Biochemist: The target is a TIGR01244 family phosphatase from Hyphomicrobiales: MFFFRGSKPSIRKIDDRCSISGQIGVDDVKAIAEAGFKAIVCSRPDNEQSGQPAFADIAREARKHGLAAAHIPVSGFLTQSQAMRFRETMDAVDGPVLVYCLSGARAASLYSTYRK

The starting binder is a nanobody, numbered sequentially: QVQLVESGGGLVQAGDSLRLSCAASGRTSNTFDMAWFRQAPGKEREFVAAIRWVSGSTYYADSVRGRFTISKDNAKNTVNLRMNSLKSEDTAIYYCAASRLYTDPSPYNAELYDYWGQGTQVTVSS

Predicted structure:
């Protein structure tokens, strides 16, 4: 099990539009906003593991800091619908976006559907 | 910080048409949904219509479907509500709202909207 409490998430920059990470906590959102991100996209379904921060709690904190928030949960192979929703999200946001899941792998895969 | 300003309200007769506009200003680039809600005196605020900004997908309350049309103008950052075949029960203050949250697919819930206009009065006389 990947533990997230008590450590800061490792954020990896892909390009000017996207960085990816593993699971974030509510306490991480302020620093994400201060780093210049404009939105947080969660690609992890709620309730995958005990103790997992709910997306609603992340989104609520994001709103307090002026960040947009979106939930595009991926639990298997990427679907056309998920790719379309991700494209809409990225097109609606002007600036860098943090996309996260448990490890960052699904987030990276989701971004690859947008990247040219 | 998004500011929303409604316009186009007024007094009309039943059967008339009216067009409301909502001008959005400030940092609008991270807005996912825009909507119209209304509140009649003594009643709870209710959903009227919504539009997803990027896709243009539209949603309507059953009470207005077929009579009202929501649309957007990307160049002017406005959302419009064309109201045809107005009825006395359409009398209300109409509020424009905007959300920075993209979630599956409940544009109907006022709790999803972060920004609200001051409202514009629509009065339909019988």
């Amino acid at each position: 099990m990947f533990f997230f409490r008590g450590s800061k998430p490792s954020i990896r920059k892909i390009d000017d539009r996207c960085s990816i990470s593993g699971q974030i906590g509510v306490d991480d959102v302020k620093a994400i906003a201060e780093a210049g991100f404009k939105a947080i996209v969660c690609s992890r379904p709620d309730n995958e593991q005990s103790g997992q921060p709910a997306f609603a709690d992340i989104a609520r904190e994001a709103r307090k800091h002026g960040l947009a928030a979106a939930h595009i949960p991926v639990s298997g192979f990427l679907t056309q619908s998920q790719a379309m929703r991700f494209r809409e999200t990225m097109d609606a946001v002007d600036g860098p976006v943090l996309v996260y899941c448990l490890s960052g792998a699904r987030a990276a895969s989701l971004y690859s559907t947008y990247r040219k | 910080q998004v500011q929303l300003v409604e316009s186009g309200g007024g007094l009309v007769q039943a059967g008339d048409s009216l067009r409301l506009s909502c001008a959005a200003s400030g940092r609008t680039s991270n807005t996912f949904d825009m909507a119209w809600f209304r509140q009649a005196p003594g009643k709870e605020r209710e959903f009227v219509a919504a539009i997803r900004w990027v896709s243009g997908s539209t949603y309507y309350a059953d009470s207005v479907r077929g009579r009202f049309t929501i649309s957007k103008d990307n160049a002017k950052n406005t959302v419009n509500l064309r109201m045809n075949s107005l009825k006395s029960e359409d009398t209300a203050i109409y509020y424009c709202a905007a959300s920075r949250l993209y979630t599956d697919p409940s544009p109907y819930n006022a709790e999803l909207y972060d920004y609200w206009g001051q409202g514009t009065q629509v009065t339909v006389s019988s």

Where is the site?

Structural biologist: It spans a strand of the target and the neighbouring helices and loops. All structures and binding outcomes here are computed, not measured.

Biochemist: Take S55F, in the binder's CDR2. The starting design has no reliable placement, so the serine's partners are unknown. Is the variant predicted to bind worse?

Structural biologist: Yes, worse. Its placement is also uncertain, so contacts offer no explanation.

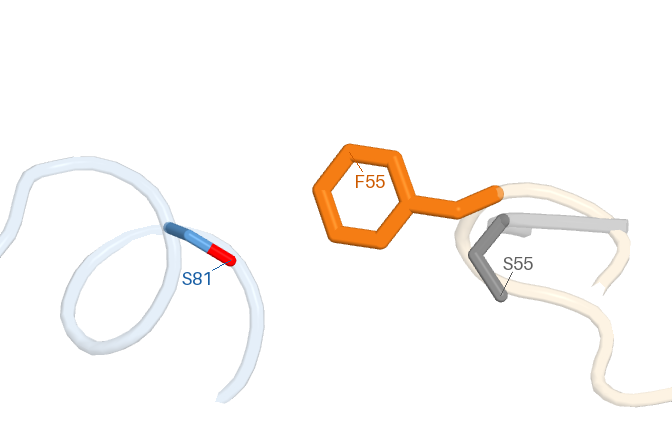
S55F near target S81, with the old binder overlaid on the new pose; old side chains are gray, new ones orange and target residues blue. Each close-up shows one of several predicted models, with close polar atoms joined by dashes; the text follows the consensus of the predictions, so the two can differ.

Biochemist: Does Y102S, replacing a CDR3 tyrosine with unknown partners, improve predicted recognition?

Structural biologist: No, recognition worsens, and the binder still has no convincing position.

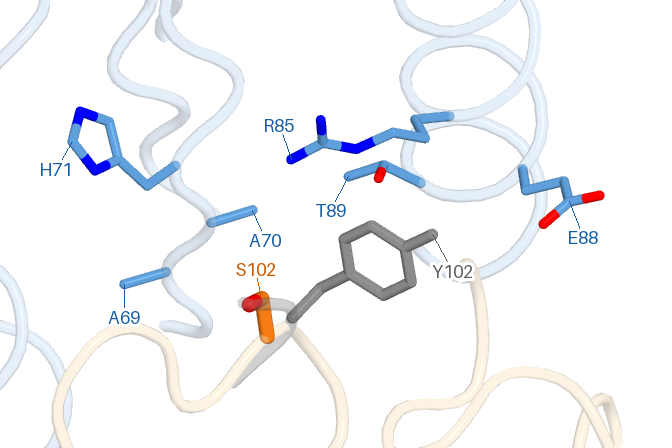
Y102S with target A69, H71 and E88.

Biochemist: S55K+R100Y changes CDR2 and CDR3, neither yet placed. I need a binder at least as good as the baseline. Is it expected to clear that bar?

Structural biologist: No, it falls short. The pose stays unresolved, and neither swap can be singled out.

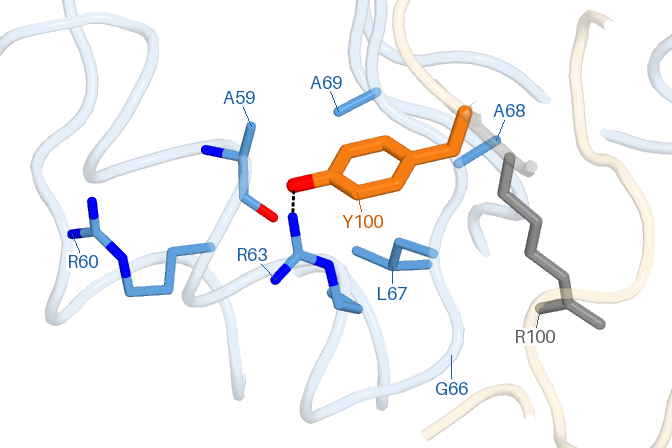
R100Y with target R63, G66 and A69.

Biochemist: F32Q makes a CDR1 residue polar, again with no known contacts. Is predicted binding worse?

Structural biologist: Yes, worse, with no trustworthy pose to show why.

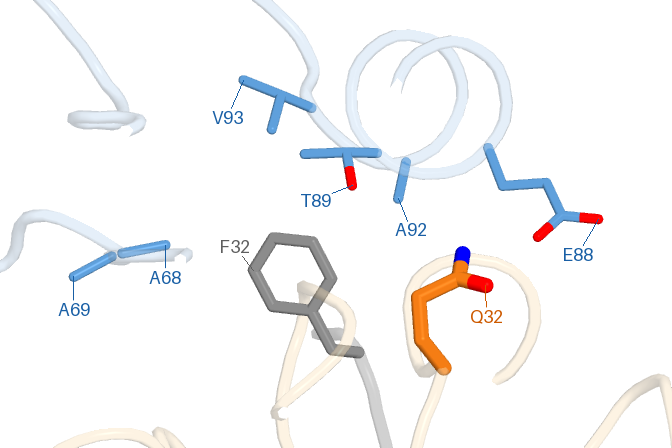
F32Q with target A68, T89 and V93.

Biochemist: Does L101F, enlarging an unplaced CDR3 leucine, improve modelled recognition?

Structural biologist: No, it worsens, and the docking remains uncertain.

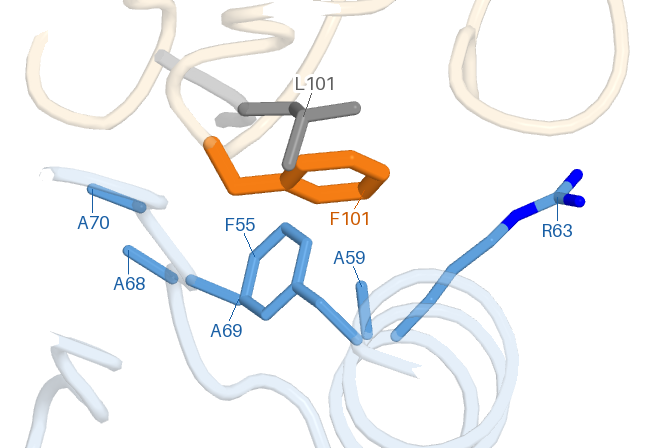
L101F with target F55, A59 and R63.

Biochemist: L101F+Y102L exchanges the order of those unplaced leucine and aromatic positions. Is it predicted to match the baseline?

Structural biologist: No, it falls short, also without a dependable pose.

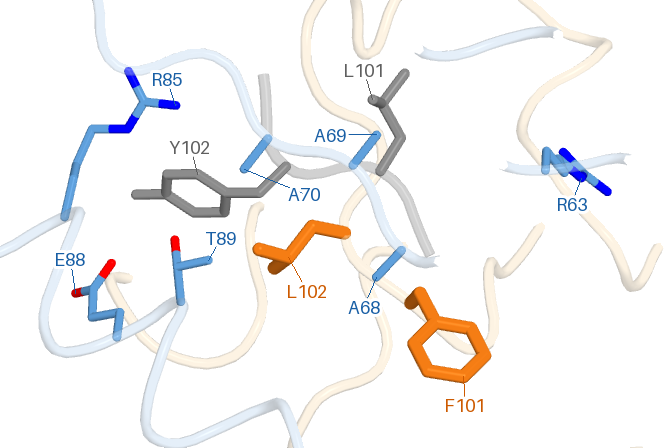
L101F+Y102L with target R63, A69 and E88.

Biochemist: L101I gives that same leucine's position an isomer. Is it expected to bind worse?

Structural biologist: No, it's better, and becomes the baseline. A credible pose appears, with I101 grazing target F55, A59, R63 and A69. Such light contact explains little; perhaps branching nearer the backbone steadies CDR3, as leucine and phenylalanine would not.

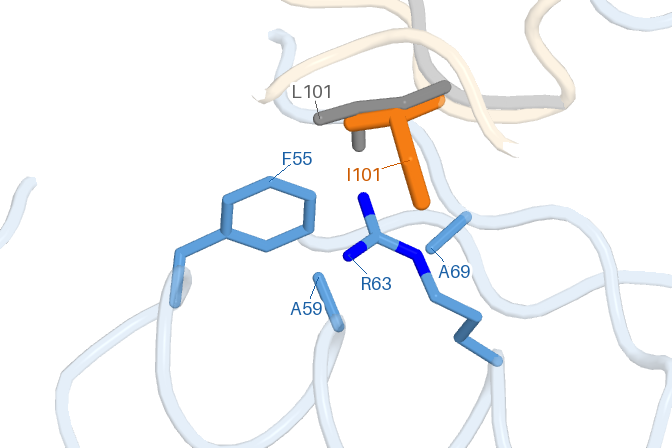
L101I with target F55, A59, R63 and A69.

Biochemist: In this baseline, binder F32 rests against target A68, T89, A92 and V93. Does F32Q improve predicted recognition here?

Structural biologist: No, it worsens sharply, and the pose becomes unreliable. That largely nonpolar patch probably needs a hydrophobic cover, which glutamine's amide provides poorly.

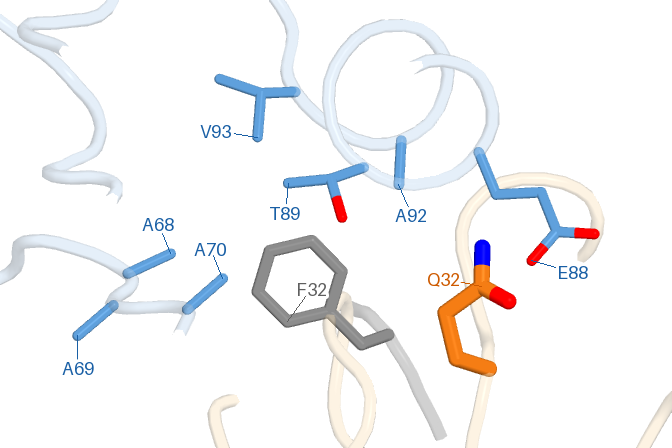
F32Q with target A68, T89, A92 and V93.

Biochemist: V54Y enlarges a CDR2 valine lying against target D91 and A92. Does it clear the bar in the predictions?

Structural biologist: Yes, it roughly matches the baseline, which stays. The tyrosine meets target E88 and D91, while binder I101 settles against A69. It seems to trade one contact for another.

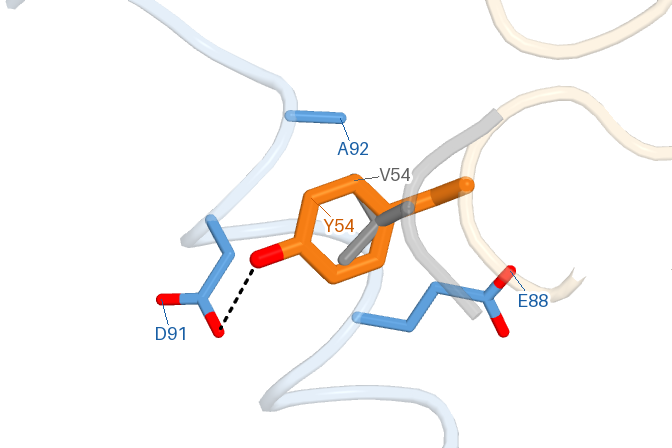
V54Y with target E88, D91 and A92.

Biochemist: Y113K replaces a CDR3 tyrosine that has no consistent target contact. Is predicted binding worse?

Structural biologist: No, it's far better, and we carry it forward. The K113 backbone hydrogen-bonds to target R63. Binder R52 now lies against E88, I101 against R63 and Y102 against T89, although D114 loses its packing with R63. Since the new bond uses backbone, the swap may work by reseating the loop.

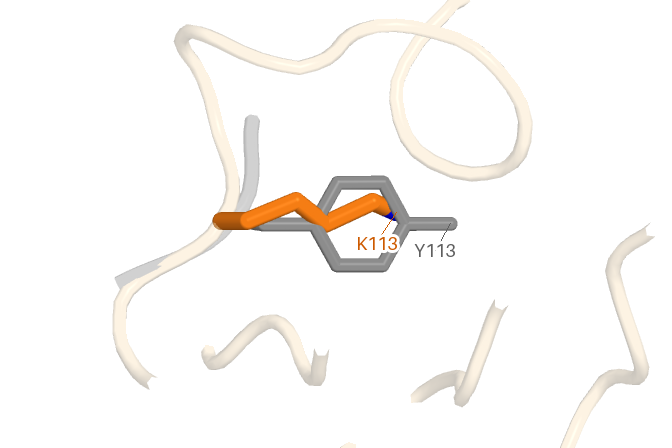
Y113K, with no target residue close enough to draw.

Biochemist: In CDR1, N30 hydrogen-bonds to the backbones of target A92 and D94 and touches V93, while T31 skims A92. Does N30R+T31P improve modelled recognition?

Structural biologist: No, it worsens greatly. R30 keeps only the A92 bond, and P31 makes no lasting contact. Binder L112 gains a backbone bond to R63, but F32 loses V93, R52 loses E88 and V54 loses D91. Arginine's bulk or proline's rigidity could be shifting the binder.

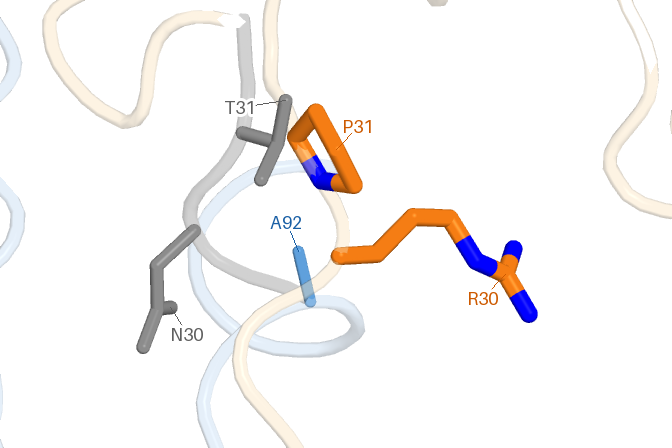
N30R+T31P near target A92, with the old binder overlaid on the new pose.

Biochemist: N30G+W53L removes that same asparagine side chain and shrinks a CDR2 tryptophan with no regular partner. Is it expected to reach the baseline?

Structural biologist: Yes, and it surpasses it, becoming the new baseline. G30 keeps the backbone bond to A92, and binder S29 takes over at D94, touching it and bonding to its backbone. Binder R100 loses packing with G66, and L53 stays unengaged. Glycine may let CDR1 settle, but either swap could be responsible.

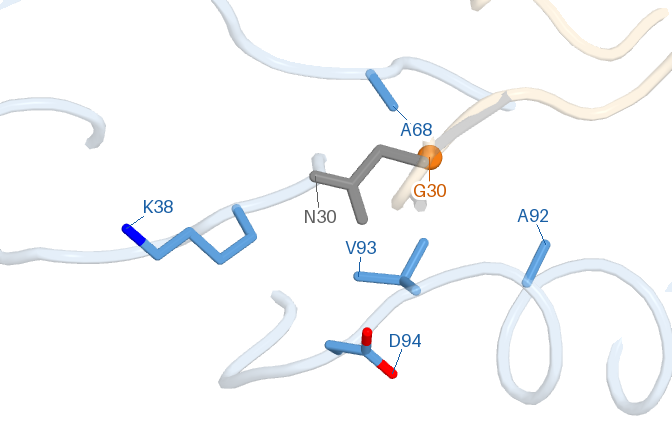
N30G with target A92, V93 and D94.

Biochemist: Binder S55 now hydrogen-bonds to target E88 through both backbone and side chain. Is S55Y predicted to bind worse?

Structural biologist: No, they're comparable, and serine stays. Tyrosine leans on target R87 and E88 and hydrogen-bonds to D91, plausibly compensating for the lost bonds.

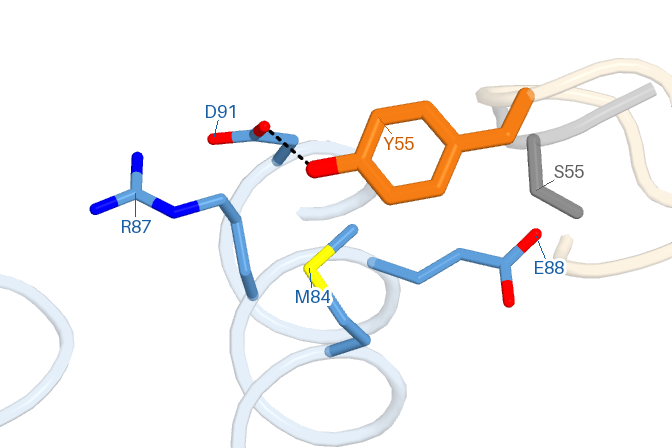
S55Y with target R87, E88 and D91.

Biochemist: G30 has its backbone bond to A92, and CDR2's R52 touches E88. Does G30P+R52L improve predicted recognition?

Structural biologist: No, it becomes much worse. P30 contacts target A68 and V93 but loses the A92 bond, perhaps because proline has no backbone NH. S29 leaves D94 and Y102 leaves T89, though I101 gains A69. L52 still touches E88, but the lost positive charge could also matter.

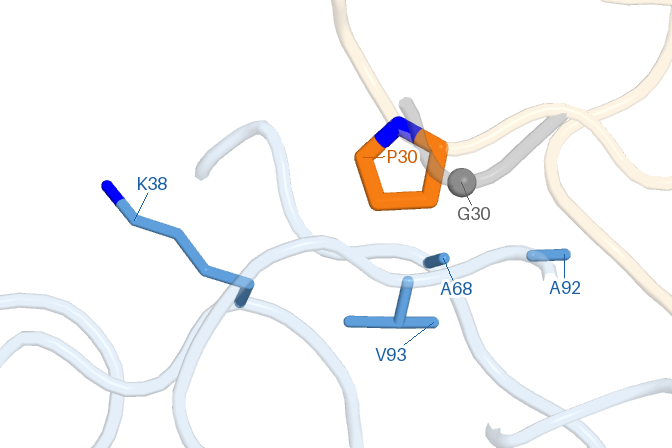
G30P with target A68, A92 and V93.

Biochemist: S55E replaces the serine bonded to E88 with an acid. Does it clear the bar computationally?

Structural biologist: No, it falls short. E55 sits against target E88 without those hydrogen bonds, and binder R27 approaches target K38. Both pairings bring like charges together, so repulsion is a likely cause.

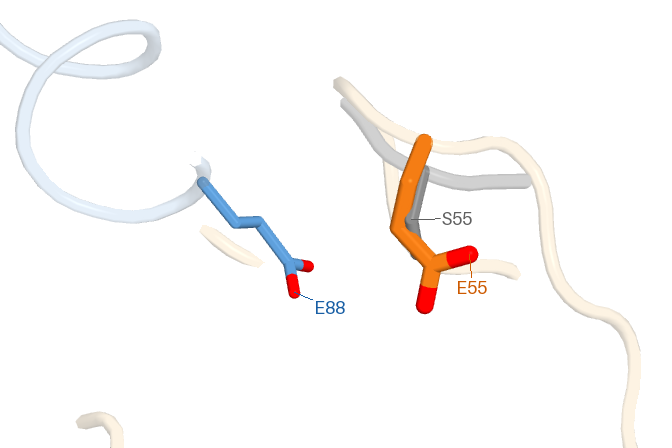
S55E with target E88.

Biochemist: S55D+R100Y changes that serine along with R100, which bonds to the target backbone at G66, touches A68 and pairs backbones with A69. Is predicted binding worse?

Structural biologist: Yes, far worse, and no credible pose remains. Aspartate may repel E88, and tyrosine cannot reproduce arginine's hydrogen-bonding tip, but their effects aren't separable.

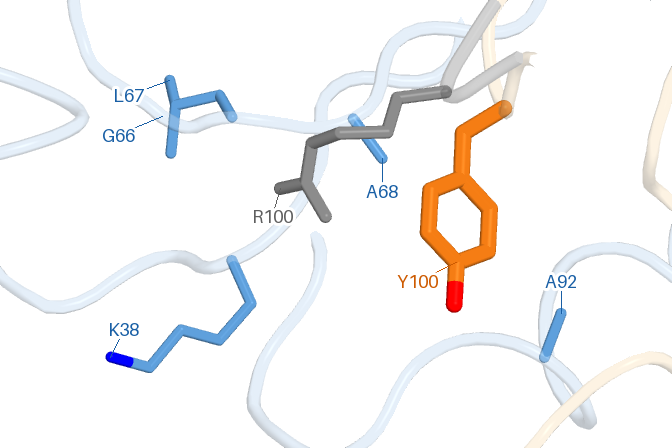
R100Y with target G66, L67 and A68.

Biochemist: V54 contacts target E88, D91 and A92. Y102 pairs backbones with A69 and H71, lies against A70, R85, E88 and T89, and hydrogen-bonds to E88. Does V54A+Y102F improve modelled recognition?

Structural biologist: No, it worsens severely, and the placement becomes doubtful. Phenylalanine lacks the hydroxyl for E88, and alanine offers less surface; either loss could contribute.

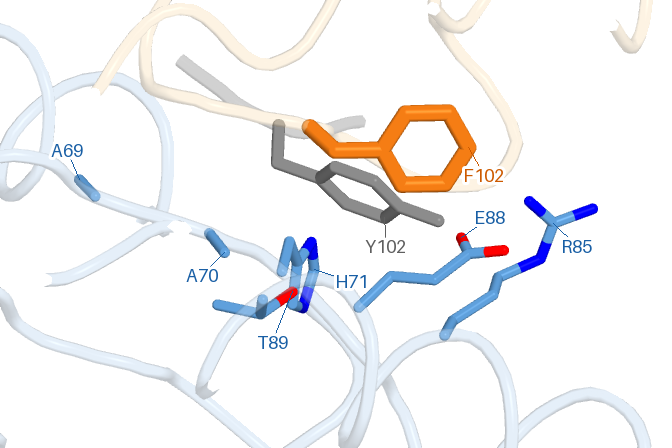
Y102F with target A69, H71, R85 and E88.

Biochemist: Which design is best overall?

Structural biologist: N30G+W53L+L101I+Y113K, with a confidently modelled interface and far better predicted binding than the start: QVQLVESGGGLVQAGDSLRLSCAASGRTSGTFDMAWFRQAPGKEREFVAAIRLVSGSTYYADSVRGRFTISKDNAKNTVNLRMNSLKSEDTAIYYCAASRIYTDPSPYNAELKDYWGQGTQVTVSS

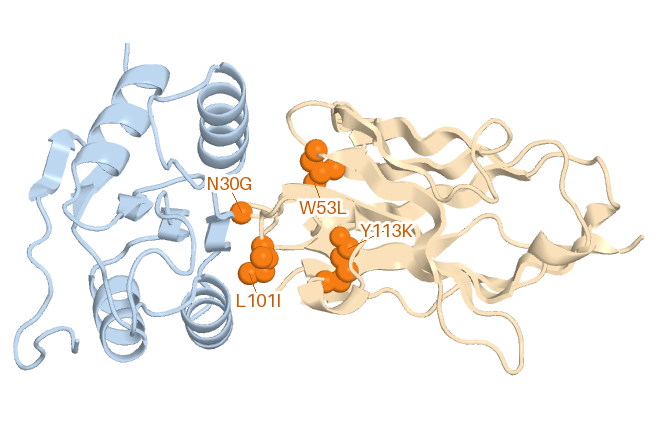
The final complex, with the target pale blue, the binder pale orange and the changed side chains as orange spheres.

Biochemist: What does this target want from a binder?

Structural biologist: The predictions favor a CDR3 that pairs its backbone with the target's strand at A69 and H71, using R100 and Y102, whose side chains bond to G66 and E88. Between them, isoleucine suits position 101. Binder T103 touches target F55, and the acidic D104 and D114 form salt bridges with R85 and R63. Lysine is preferred to tyrosine at 113, probably indirectly.

In CDR1, they favor hydrophobic F32 over the patch around A92 and V93, with G30 and S29 bonding to the backbone at A92 and D94. In CDR2, R52, V54 and S55 meet the helix bearing E88, and tyrosine is tolerated at either 54 or 55.

They disfavor glutamine at 32 and an acid at 55. Proline at 30 or 31, and losing R100 or the Y102 hydroxyl, also look risky, though that evidence comes from paired swaps.